# Swapping side chains in a minibinder for a Chitinivorax isomerase

The target is 5-carboxymethyl-2-hydroxymuconate isomerase from Chitinivorax.

Target sequence: MPHLILEYTANLHPHADRQALFHRLHETMMASGEFLLDEIKSRAICLDDYFVGAGGDHHAFAHLKIHMLDKRDGAVMARIAQSLLPVLSEAYQTALTSLQCQICVEVVPIRSDGYFKVVS

Starting binder sequence: SMVEVVAKAILGVVALRAEVQGEYDRNRAKYSPSKKRNFEESQRASERLLRRLRRQLRRAERAARRAQ

Backbone model:
């Protein structure tokens, strides 16, 4: 644990290099002192079907979910998530100026007794 | 605004960094070598992050002034 899940509307696909973004998100997660680098896992999902407000091609969004064990204080979790928002916004800065783009970050707390892993 | 987003992130990182340092100072006798290395790596990473965020803040401030 943790897992970072980026969901983004297809019109954002050319606006960010996702490998470079993951690298910077992982460095930011490390800055918190809460995680071992090799345990941080990221994935991205491109959304072909989406709808915002009344619709239209000018809408876009990127939503980052951070799954982390809830063994830490809620304020700590919130501060970690807040530190990721500028990183994500910088990656999509062109989209923020050329589209009606929304950049969102969310903590998803995970119960420790419901998460299992094997490492080789 | 972008200025507010970045400023809040800086304040949060500073606060979290102080909490991590305090926890380390209170418990360092119990820290394994690997846990000590992780603490040191996180402190270096937070220093780099703060430098980057402060640059980002200045860019956002300049952009906000140009938009006025």
């Amino acid at each position: 644990m943790p897992h970072l899940i980026l969901e983004y509307t297809a019109n954002l696909h050319p606006h960010a290099d996702r490998q470079a973004l993951f690298h910077r998100l992982h460095e930011t997660m490390m800055a918190s002192g809460e995680f071992l680098l090799d345990e941080i896992k990221s994935r991205a999902i491109c959304l072909d079907d989406y709808f915002v407000g009344a619709g239209g091609d000018h809408h876009a969004f990127a939503h980052l979910k951070i799954h982390m064990l809830d063994k830490r204080d809620g304020a700590v979790m919130a501060r970690i998530a807040q530190s990721l928002l500028p990183v994500l916004s910088e990656a999509y800065q062109t989209a923020l100026t050329s589209l009606q783009c929304q950049i969102c970050v969310e903590v998803v707390p995970i119960r420790s007794d419901g998460y299992f892993k094997v490492v080789s | 605004s972008m200025v507010e987003v970045v400023a809040k992130a800086i304040l949060g990182v500073v606060a979290l960094r102080a909490e991590v340092q305090g926890e380390y100072d209170r418990n360092r006798a119990k820290y394994s070598p690997s846990k000590k290395r992780n603490f040191e790596e996180s402190q270096r990473a937070s220093e780099r992050l703060l430098r980057r965020l402060r640059r980002q803040l200045r860019r956002a401030e300049r952009a906000a002034r140009r938009a006025q």

All structures and binding effects described here are computed predictions, and none has been measured.

## 1. Ser42Ala

Q: Ser42, on the binder's second helix, grazes target Met30, Ala31 and Gly33. Is Ser42Ala predicted to weaken the interaction?

A: No, the predicted interaction is essentially unaffected. Alanine grazes the same residues, and binder Leu16 picks up target Ile80. The serine hydroxyl seems dispensable. The starting design remains the incumbent, the best so far and the base for the next swap.

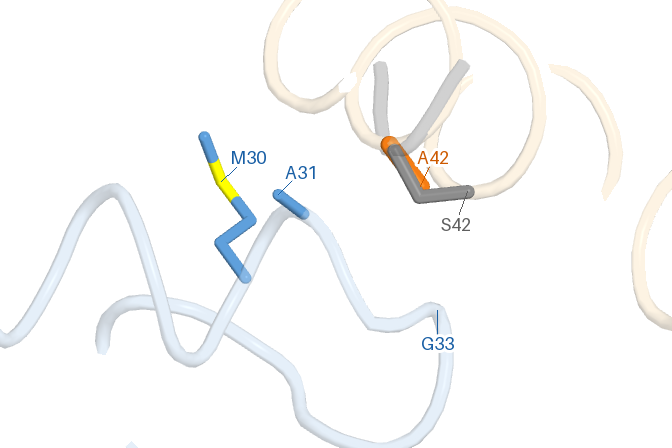
Ser42Ala, with the old side chain gray, the new one orange, and target Met30, Ala31 and Gly33 blue. The close-ups each come from a single predicted structure, whose polar contacts are dashed; the discussion ignores those that don't recur across predictions.

## 2. Arg59Asn

Q: Binder Arg59, late in the second helix, forms a salt bridge with target Glu90. True or false: Arg59Asn would cost some predicted binding.

A: False; predicted binding is retained. The shorter, neutral asparagine makes no lasting target contact, suggesting that the bridge contributes little. The incumbent stays.

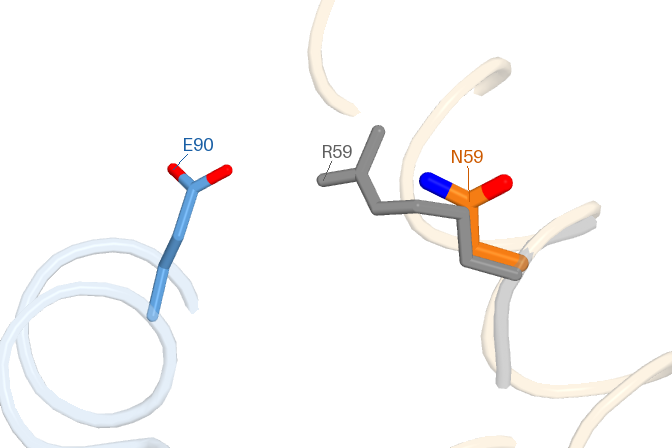
Arg59Asn beside target Glu90.

## 3. Ala9Leu

Q: Ala9, on the binder's first helix, rests against target Pro86. Is Ala9Leu a gain, a loss or neutral for predicted binding?

A: A large loss. The binder can no longer be placed reliably on the target. There is probably room for a methyl group here but not for a branched leucine, and Ala9 is kept.

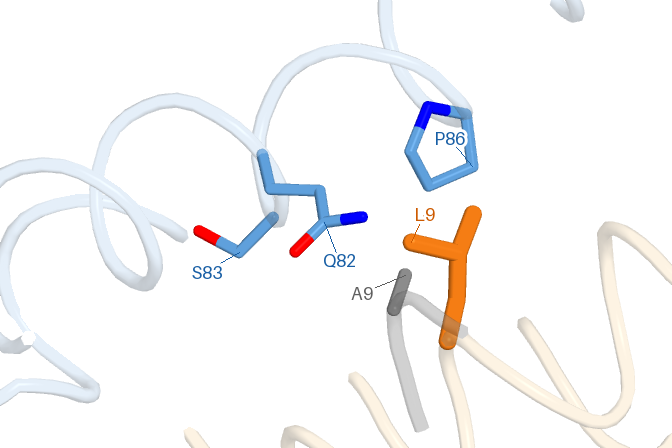
Ala9Leu with target Gln82, Ser83 and Pro86.

## 4. Ala9Tyr

Q: Ala9Tyr puts an aromatic ring where the binder's alanine meets target Pro86. Does it weaken the modelled interaction?

A: Yes, the modelled interaction weakens. The binder shifts, with Tyr9 hydrogen-bonding to target Thr28 and touching Pro86, Val87 and Glu90. Binder Val5 moves from target Leu85 and Pro86 to Ser89 and Glu90, and binder Met2 from target Ser89 to Gln93. The ring apparently fits only by displacing the helix. The swap is dropped.

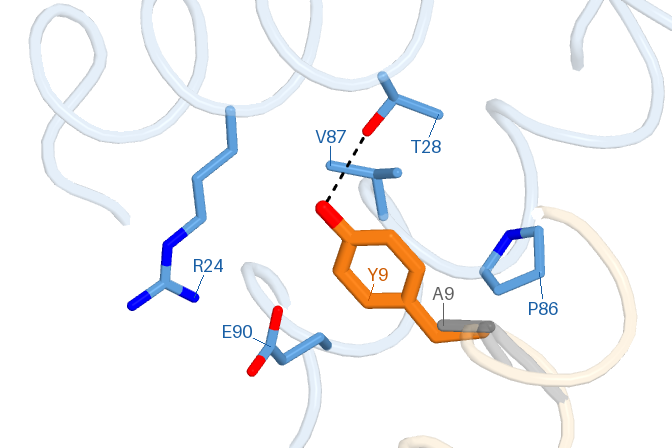
Ala9Tyr, with the old binder laid onto the new pose, near target Arg24, Thr28, Pro86, Val87 and Glu90.

## 5. Ser46Tyr

Q: Binder Ser46, on the second helix, lies against target Ala31. True or false: Ser46Tyr would reduce computed binding.

A: True, computed binding falls sharply, and no dependable bound arrangement emerges. Tyrosine is probably too bulky for a spot where the two proteins approach so closely. Ser46 stays.

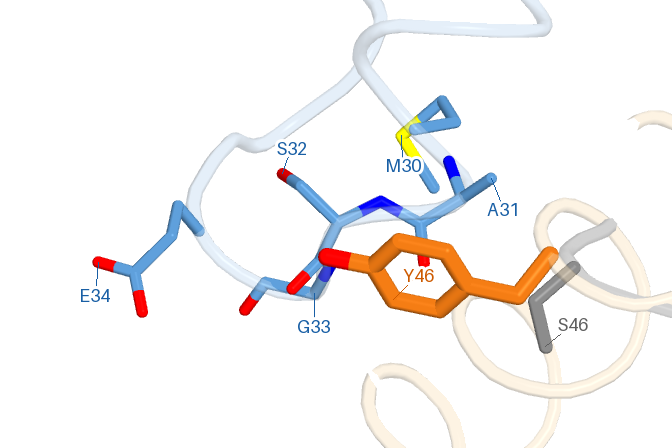
Ser46Tyr, laid onto the earlier design's pose, with target Met30 through Glu34.

## 6. Val5Glu

Q: Binder Val5, early in the first helix, sits against target Leu85 and Pro86. Which label fits predicted binding for Val5Glu: gain, loss or neutral?

A: Loss. Glutamate still reaches target Leu85 but gives up Pro86. A charged group likely suits this nonpolar patch poorly, and valine is retained.

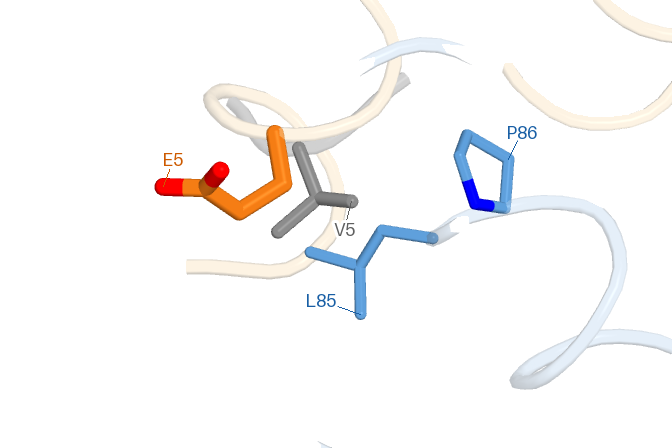
Val5Glu beside target Leu85 and Pro86.

## 7. Glu41His

Q: Binder Glu41, on the second helix, only brushes target Met30. Is Glu41His expected to weaken the interaction?

A: No, the expected interaction is about the same. Histidine settles against target Met30 and Leu37, and binder Asn38 adds a hydrogen bond to the backbone of target Phe35. These extra contacts bring no evident benefit, so the incumbent stands.

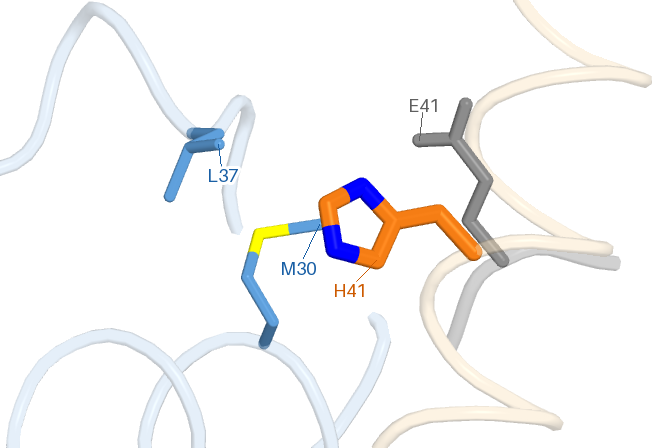
Glu41His with target Met30 and Leu37.

## 8. Phe39Tyr

Q: Binder Phe39, on the second helix, has no consistent contact with the target. True or false: Phe39Tyr would cost some modelled binding.

A: False; modelled binding holds. Tyrosine finds no steady partner either, which presumably makes its added hydroxyl unimportant. The swap is not adopted.

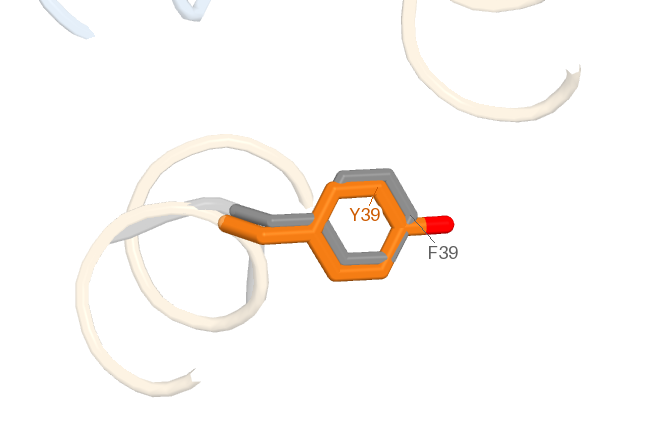
Phe39Tyr, with no target residue near enough to draw.

## 9. Gln56Arg

Q: Binder Gln56, on the second helix, touches target Pro86 and Glu90 and hydrogen-bonds to that proline's backbone. Is Gln56Arg a predicted gain, loss or neutral change in binding?

A: Loss. Arginine keeps the backbone bond and adds a hydrogen bond to target Ser89 and a salt bridge to Glu90, while binder Leu16 gains target Ile80. However, neither this position nor binder Val6 now packs against target Pro86, and binder Met2 leaves target Ser89. The lost packing may outweigh the new polar bonds. Gln56 stays.

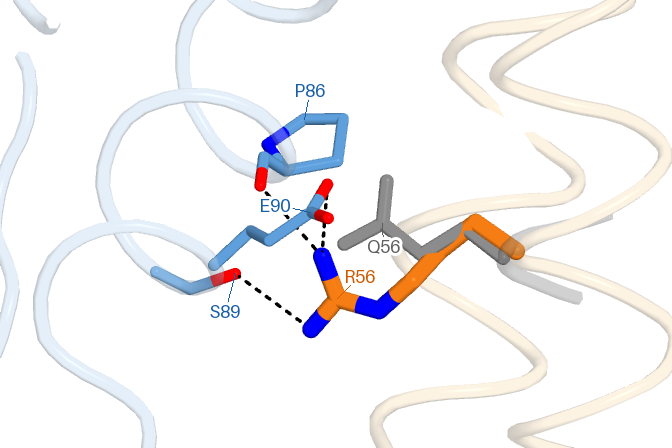
Gln56Arg with target Pro86, Ser89 and Glu90.

## 10. Ala45Ile

Q: Binder Ala45, on the second helix, nestles against target Met30 and Ala31. Does Ala45Ile weaken the computed interaction?

A: Yes, the computed interaction is weaker. Isoleucine touches the same pair, but binder Leu16 loses target Val76 and binder Asn38 loses target Leu36. The extra bulk may prop the binder away from the surface. The incumbent is unchanged.

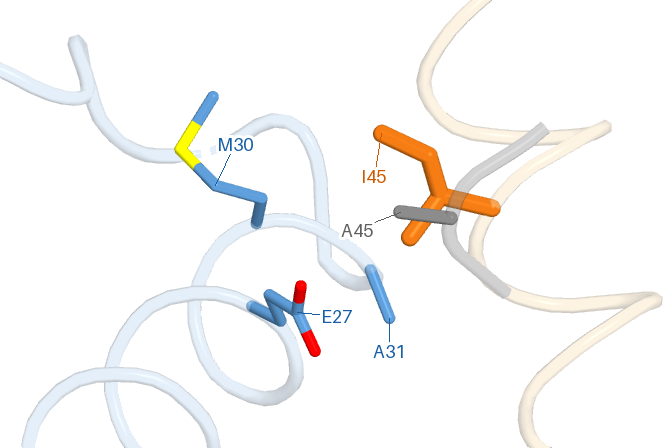
Ala45Ile with target Glu27, Met30 and Ala31.

## 11. Val5Arg

Q: Val5Arg places a positive charge where the binder's valine covers target Leu85 and Pro86. True or false: it would cost predicted binding.

A: True, and the predicted loss is large, leaving the binder's placement uncertain. Both charges fare badly here, which suggests that the patch favors a compact hydrophobic partner. Val5 remains.

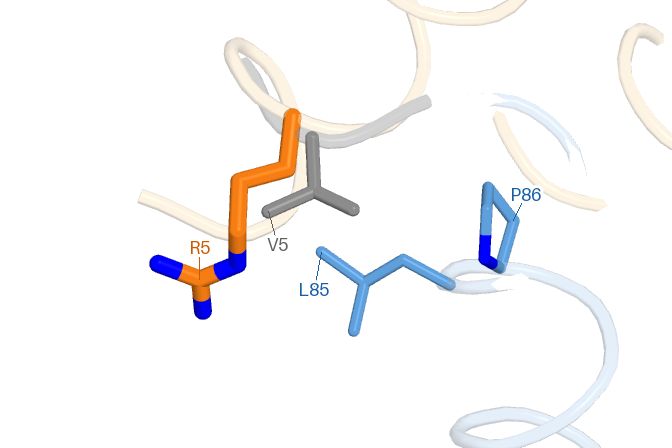
Val5Arg beside target Leu85 and Pro86.

## 12. Val20Gln

Q: Binder Val20, on the first helix, just reaches target Ser32. For modelled binding, is Val20Gln a gain, a loss or neutral?

A: Gain. Glutamine lies against target Gly33 and hydrogen-bonds to Glu34. Its greater length and amide tip probably let it engage a loop that valine cannot. This design becomes the incumbent.

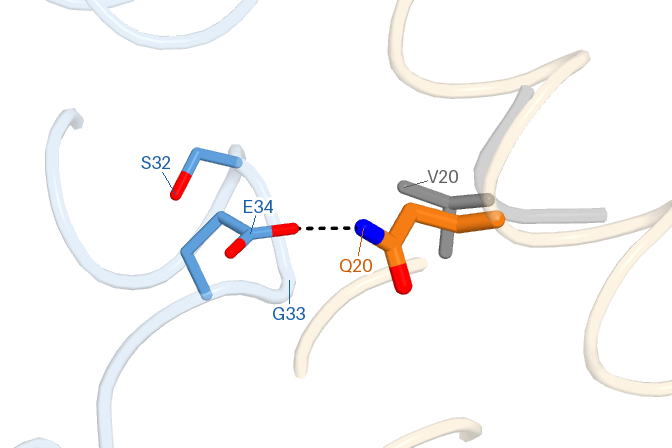
Val20Gln with target Ser32, Gly33 and Glu34.

## 13. Ala9Gln + Arg48Ala

Q: In the incumbent, Ala9 meets target Pro86, and Arg48 on the binder's second helix forms a salt bridge with target Glu27. Does Ala9Gln + Arg48Ala weaken the predicted interaction?

A: Yes, it weakens greatly in the prediction, with no reliable placement. Crowding at position 9 would match the earlier swaps there, but removing the salt bridge could also matter. Their effects cannot be separated, and neither swap is kept.

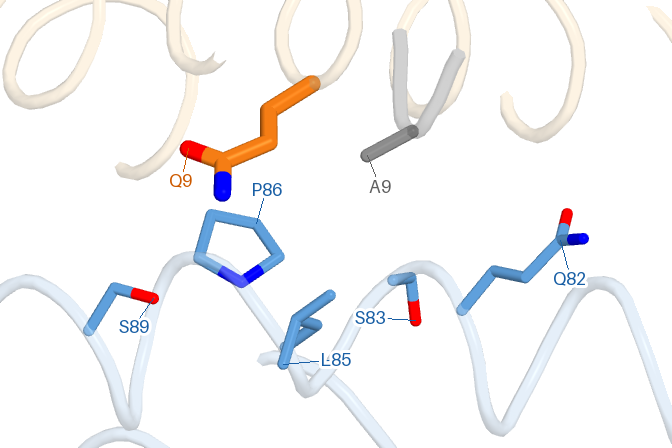
Ala9Gln with target Gln82, Ser83, Leu85, Pro86 and Ser89.

## 14. Ala45Ser

Q: The incumbent's Ala45 rests on target Ala31. True or false: Ala45Ser would give up some computed binding.

A: True, computed binding drops. Serine touches target Met30 and Ala31, so the contacts alone do not explain it. Burying a hydroxyl may be costly, and serine, like isoleucine, favors a helix less than alanine does. Ala45 stays.

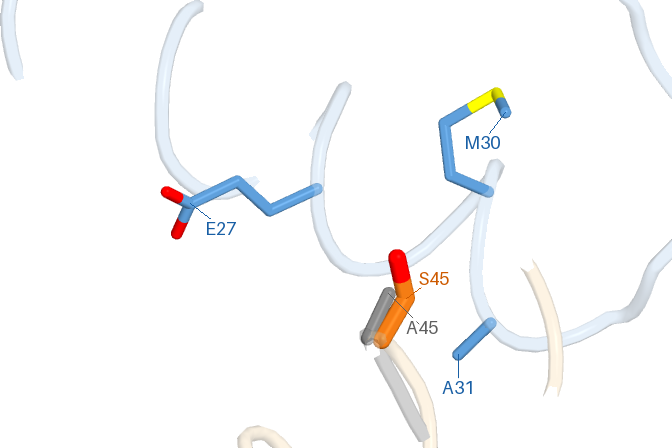
Ala45Ser with target Glu27, Met30 and Ala31.

## 15. Gly12Ala

Q: Binder Gly12, midway along the first helix, makes only glancing contact with target Arg79. How should Gly12Ala be labelled for predicted binding: gain, loss or neutral?

A: Gain. The new methyl group presses against target Arg79. It plausibly fills a small gap, and replacing flexible glycine may also steady the helix. Ala12 joins Gln20 in the incumbent.

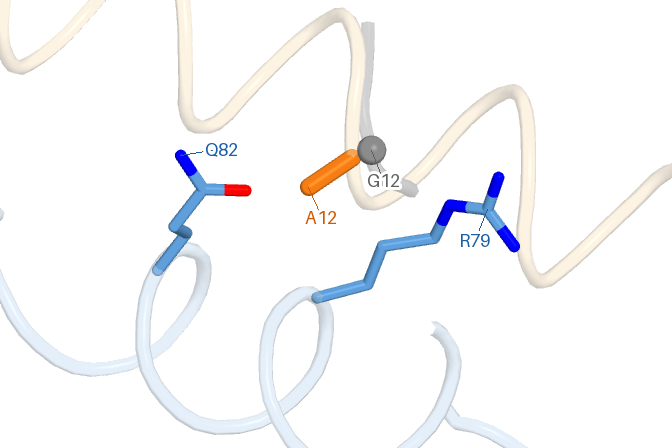
Gly12Ala beside target Arg79 and Gln82.

## 16. Arg59His

Q: Binder Arg59 still pairs with target Glu90. Does Arg59His weaken the modelled interaction?

A: No, the modelled interaction hardly changes. Histidine, like asparagine, loses the salt bridge and finds no steady replacement, again implying that this pairing is expendable. The incumbent keeps arginine.

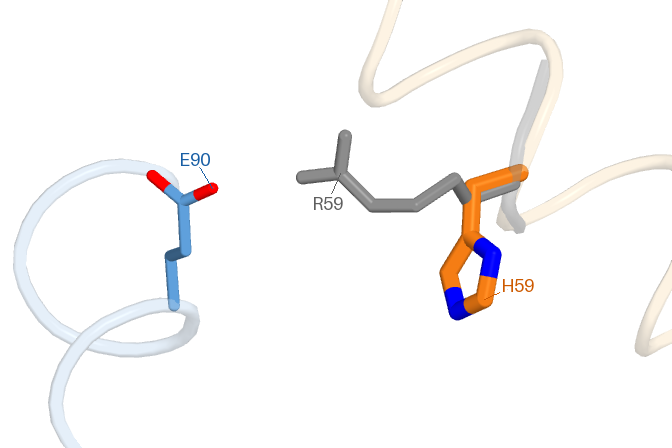
Arg59His beside target Glu90.

## 17. Glu23Lys + Glu41Arg

Q: Binder Glu23, on the first helix, has no lasting target contact, while binder Glu41 skims target Met30. True or false: Glu23Lys + Glu41Arg would cost predicted binding.

A: False; the design gains predicted binding. Lys23 forms a salt bridge with target Glu34, and Arg41 lies against target Met30. Lysine likely complements the acidic loop, while arginine's long stem offers methionine a nonpolar surface. Neither swap is tested alone, so the credit belongs to the pair, and both enter the incumbent.

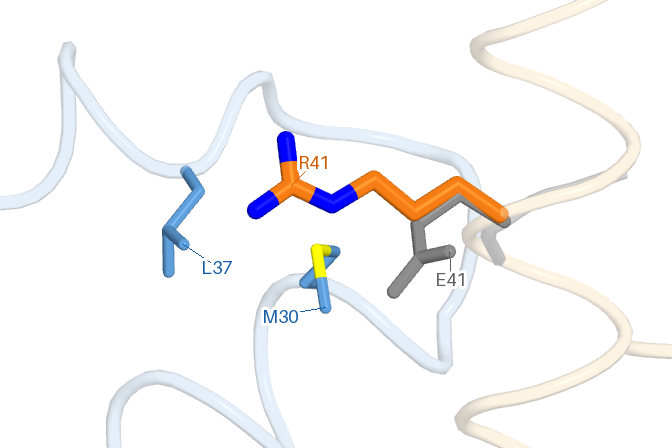
Glu41Arg with target Met30 and Leu37.

## 18. Ala9Lys + Leu49Tyr

Q: Binder Ala9 touches target Pro86, and binder Leu49, on the second helix, touches target Thr28. Is Ala9Lys + Leu49Tyr a gain, a loss or neutral for computed binding?

A: A heavy loss, with no trustworthy bound structure. Both swaps add bulk and may overcrowd the interface. Earlier designs cast suspicion on Lys9, but the effect of Tyr49 alone is unknown. Both are discarded.

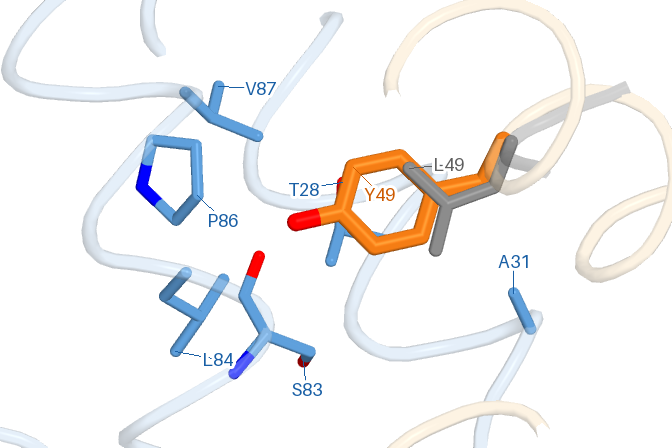
Leu49Tyr, laid onto the earlier design's pose, with target Thr28, Ala31, Ser83, Leu84, Pro86 and Val87.

## 19. Ser42Phe

Q: Binder Ser42 still lightly touches target Met30, Ala31 and Gly33. Is Ser42Phe predicted to weaken the interaction?

A: Yes, predicted binding weakens. Phenylalanine covers target Ala31, Ser32 and Gly33, binder Gln20 adds hydrogen bonds to the target backbone at Ser32 and Gly33, and binder Leu49 regains target Ala31. These added contacts do not explain the loss. Since alanine is tolerated, the ring may strain a close fit. Ser42 stays.

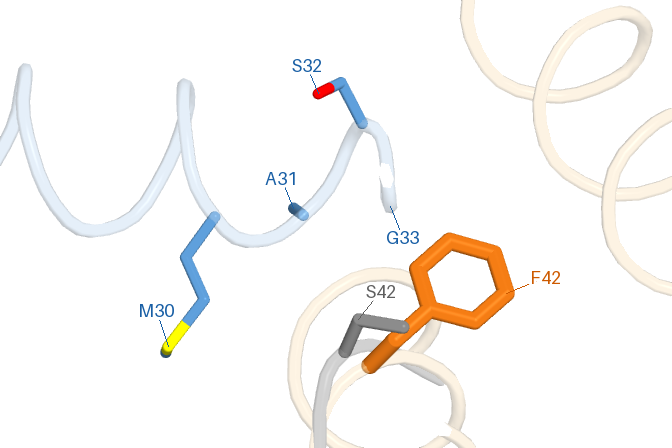
Ser42Phe with target Met30, Ala31, Ser32 and Gly33.

## The final design and what the target wants

The best design overall is design 17, carrying Gly12Ala + Val20Gln + Glu23Lys + Glu41Arg. Its predicted binding is far better than the starting binder's, and its interface is modelled with confidence.

Final binder sequence: SMVEVVAKAILAVVALRAEQQGKYDRNRAKYSPSKKRNFERSQRASERLLRRLRRQLRRAERAARRAQ

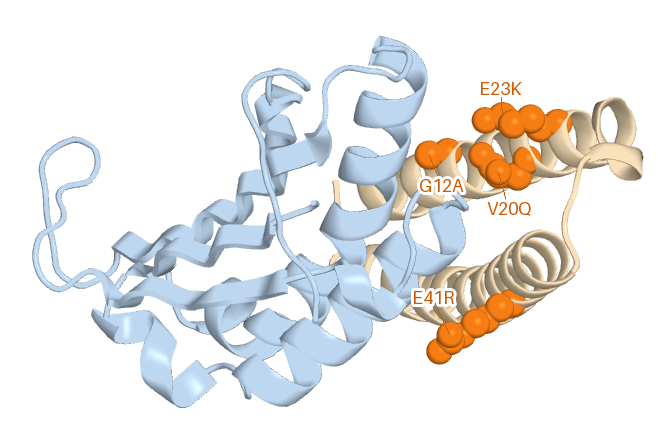
The final complex, with the target pale blue, the binder pale orange, and side chains that differ from the start as orange spheres.

The predictions favor close packing around target Pro86, supplied by binder Val5, Val6, Ala9, Leu53 and Gln56, the last also bonding to the proline's backbone. Binder position 5 does best with a compact hydrophobic side chain, position 9 with alanine, and position 56 with glutamine over arginine. Facing target Ala31, they favor small binder residues: alanine at 45, serine at 46, and either at 42.

The predicted gains come where the binder initially makes little contact. Alanine at 12 meets target Arg79, as do binder Ala15, Leu16 and the salt-bridging Glu19. Glutamine at 20 supplies a hydrogen bond to target Glu34. Lysine at 23 and arginine at 41, favored as a pair, reach target Glu34 and Met30 respectively. Binder positions 39 and 59 are indifferent to the swaps tried.

The predictions argue against charge at binder position 5, bulk at 9, 42, 45 or 46, and even a small hydroxyl at 45. They also caution against judging a swap by its new contacts, since a side chain can add bonds while the design as a whole fares worse.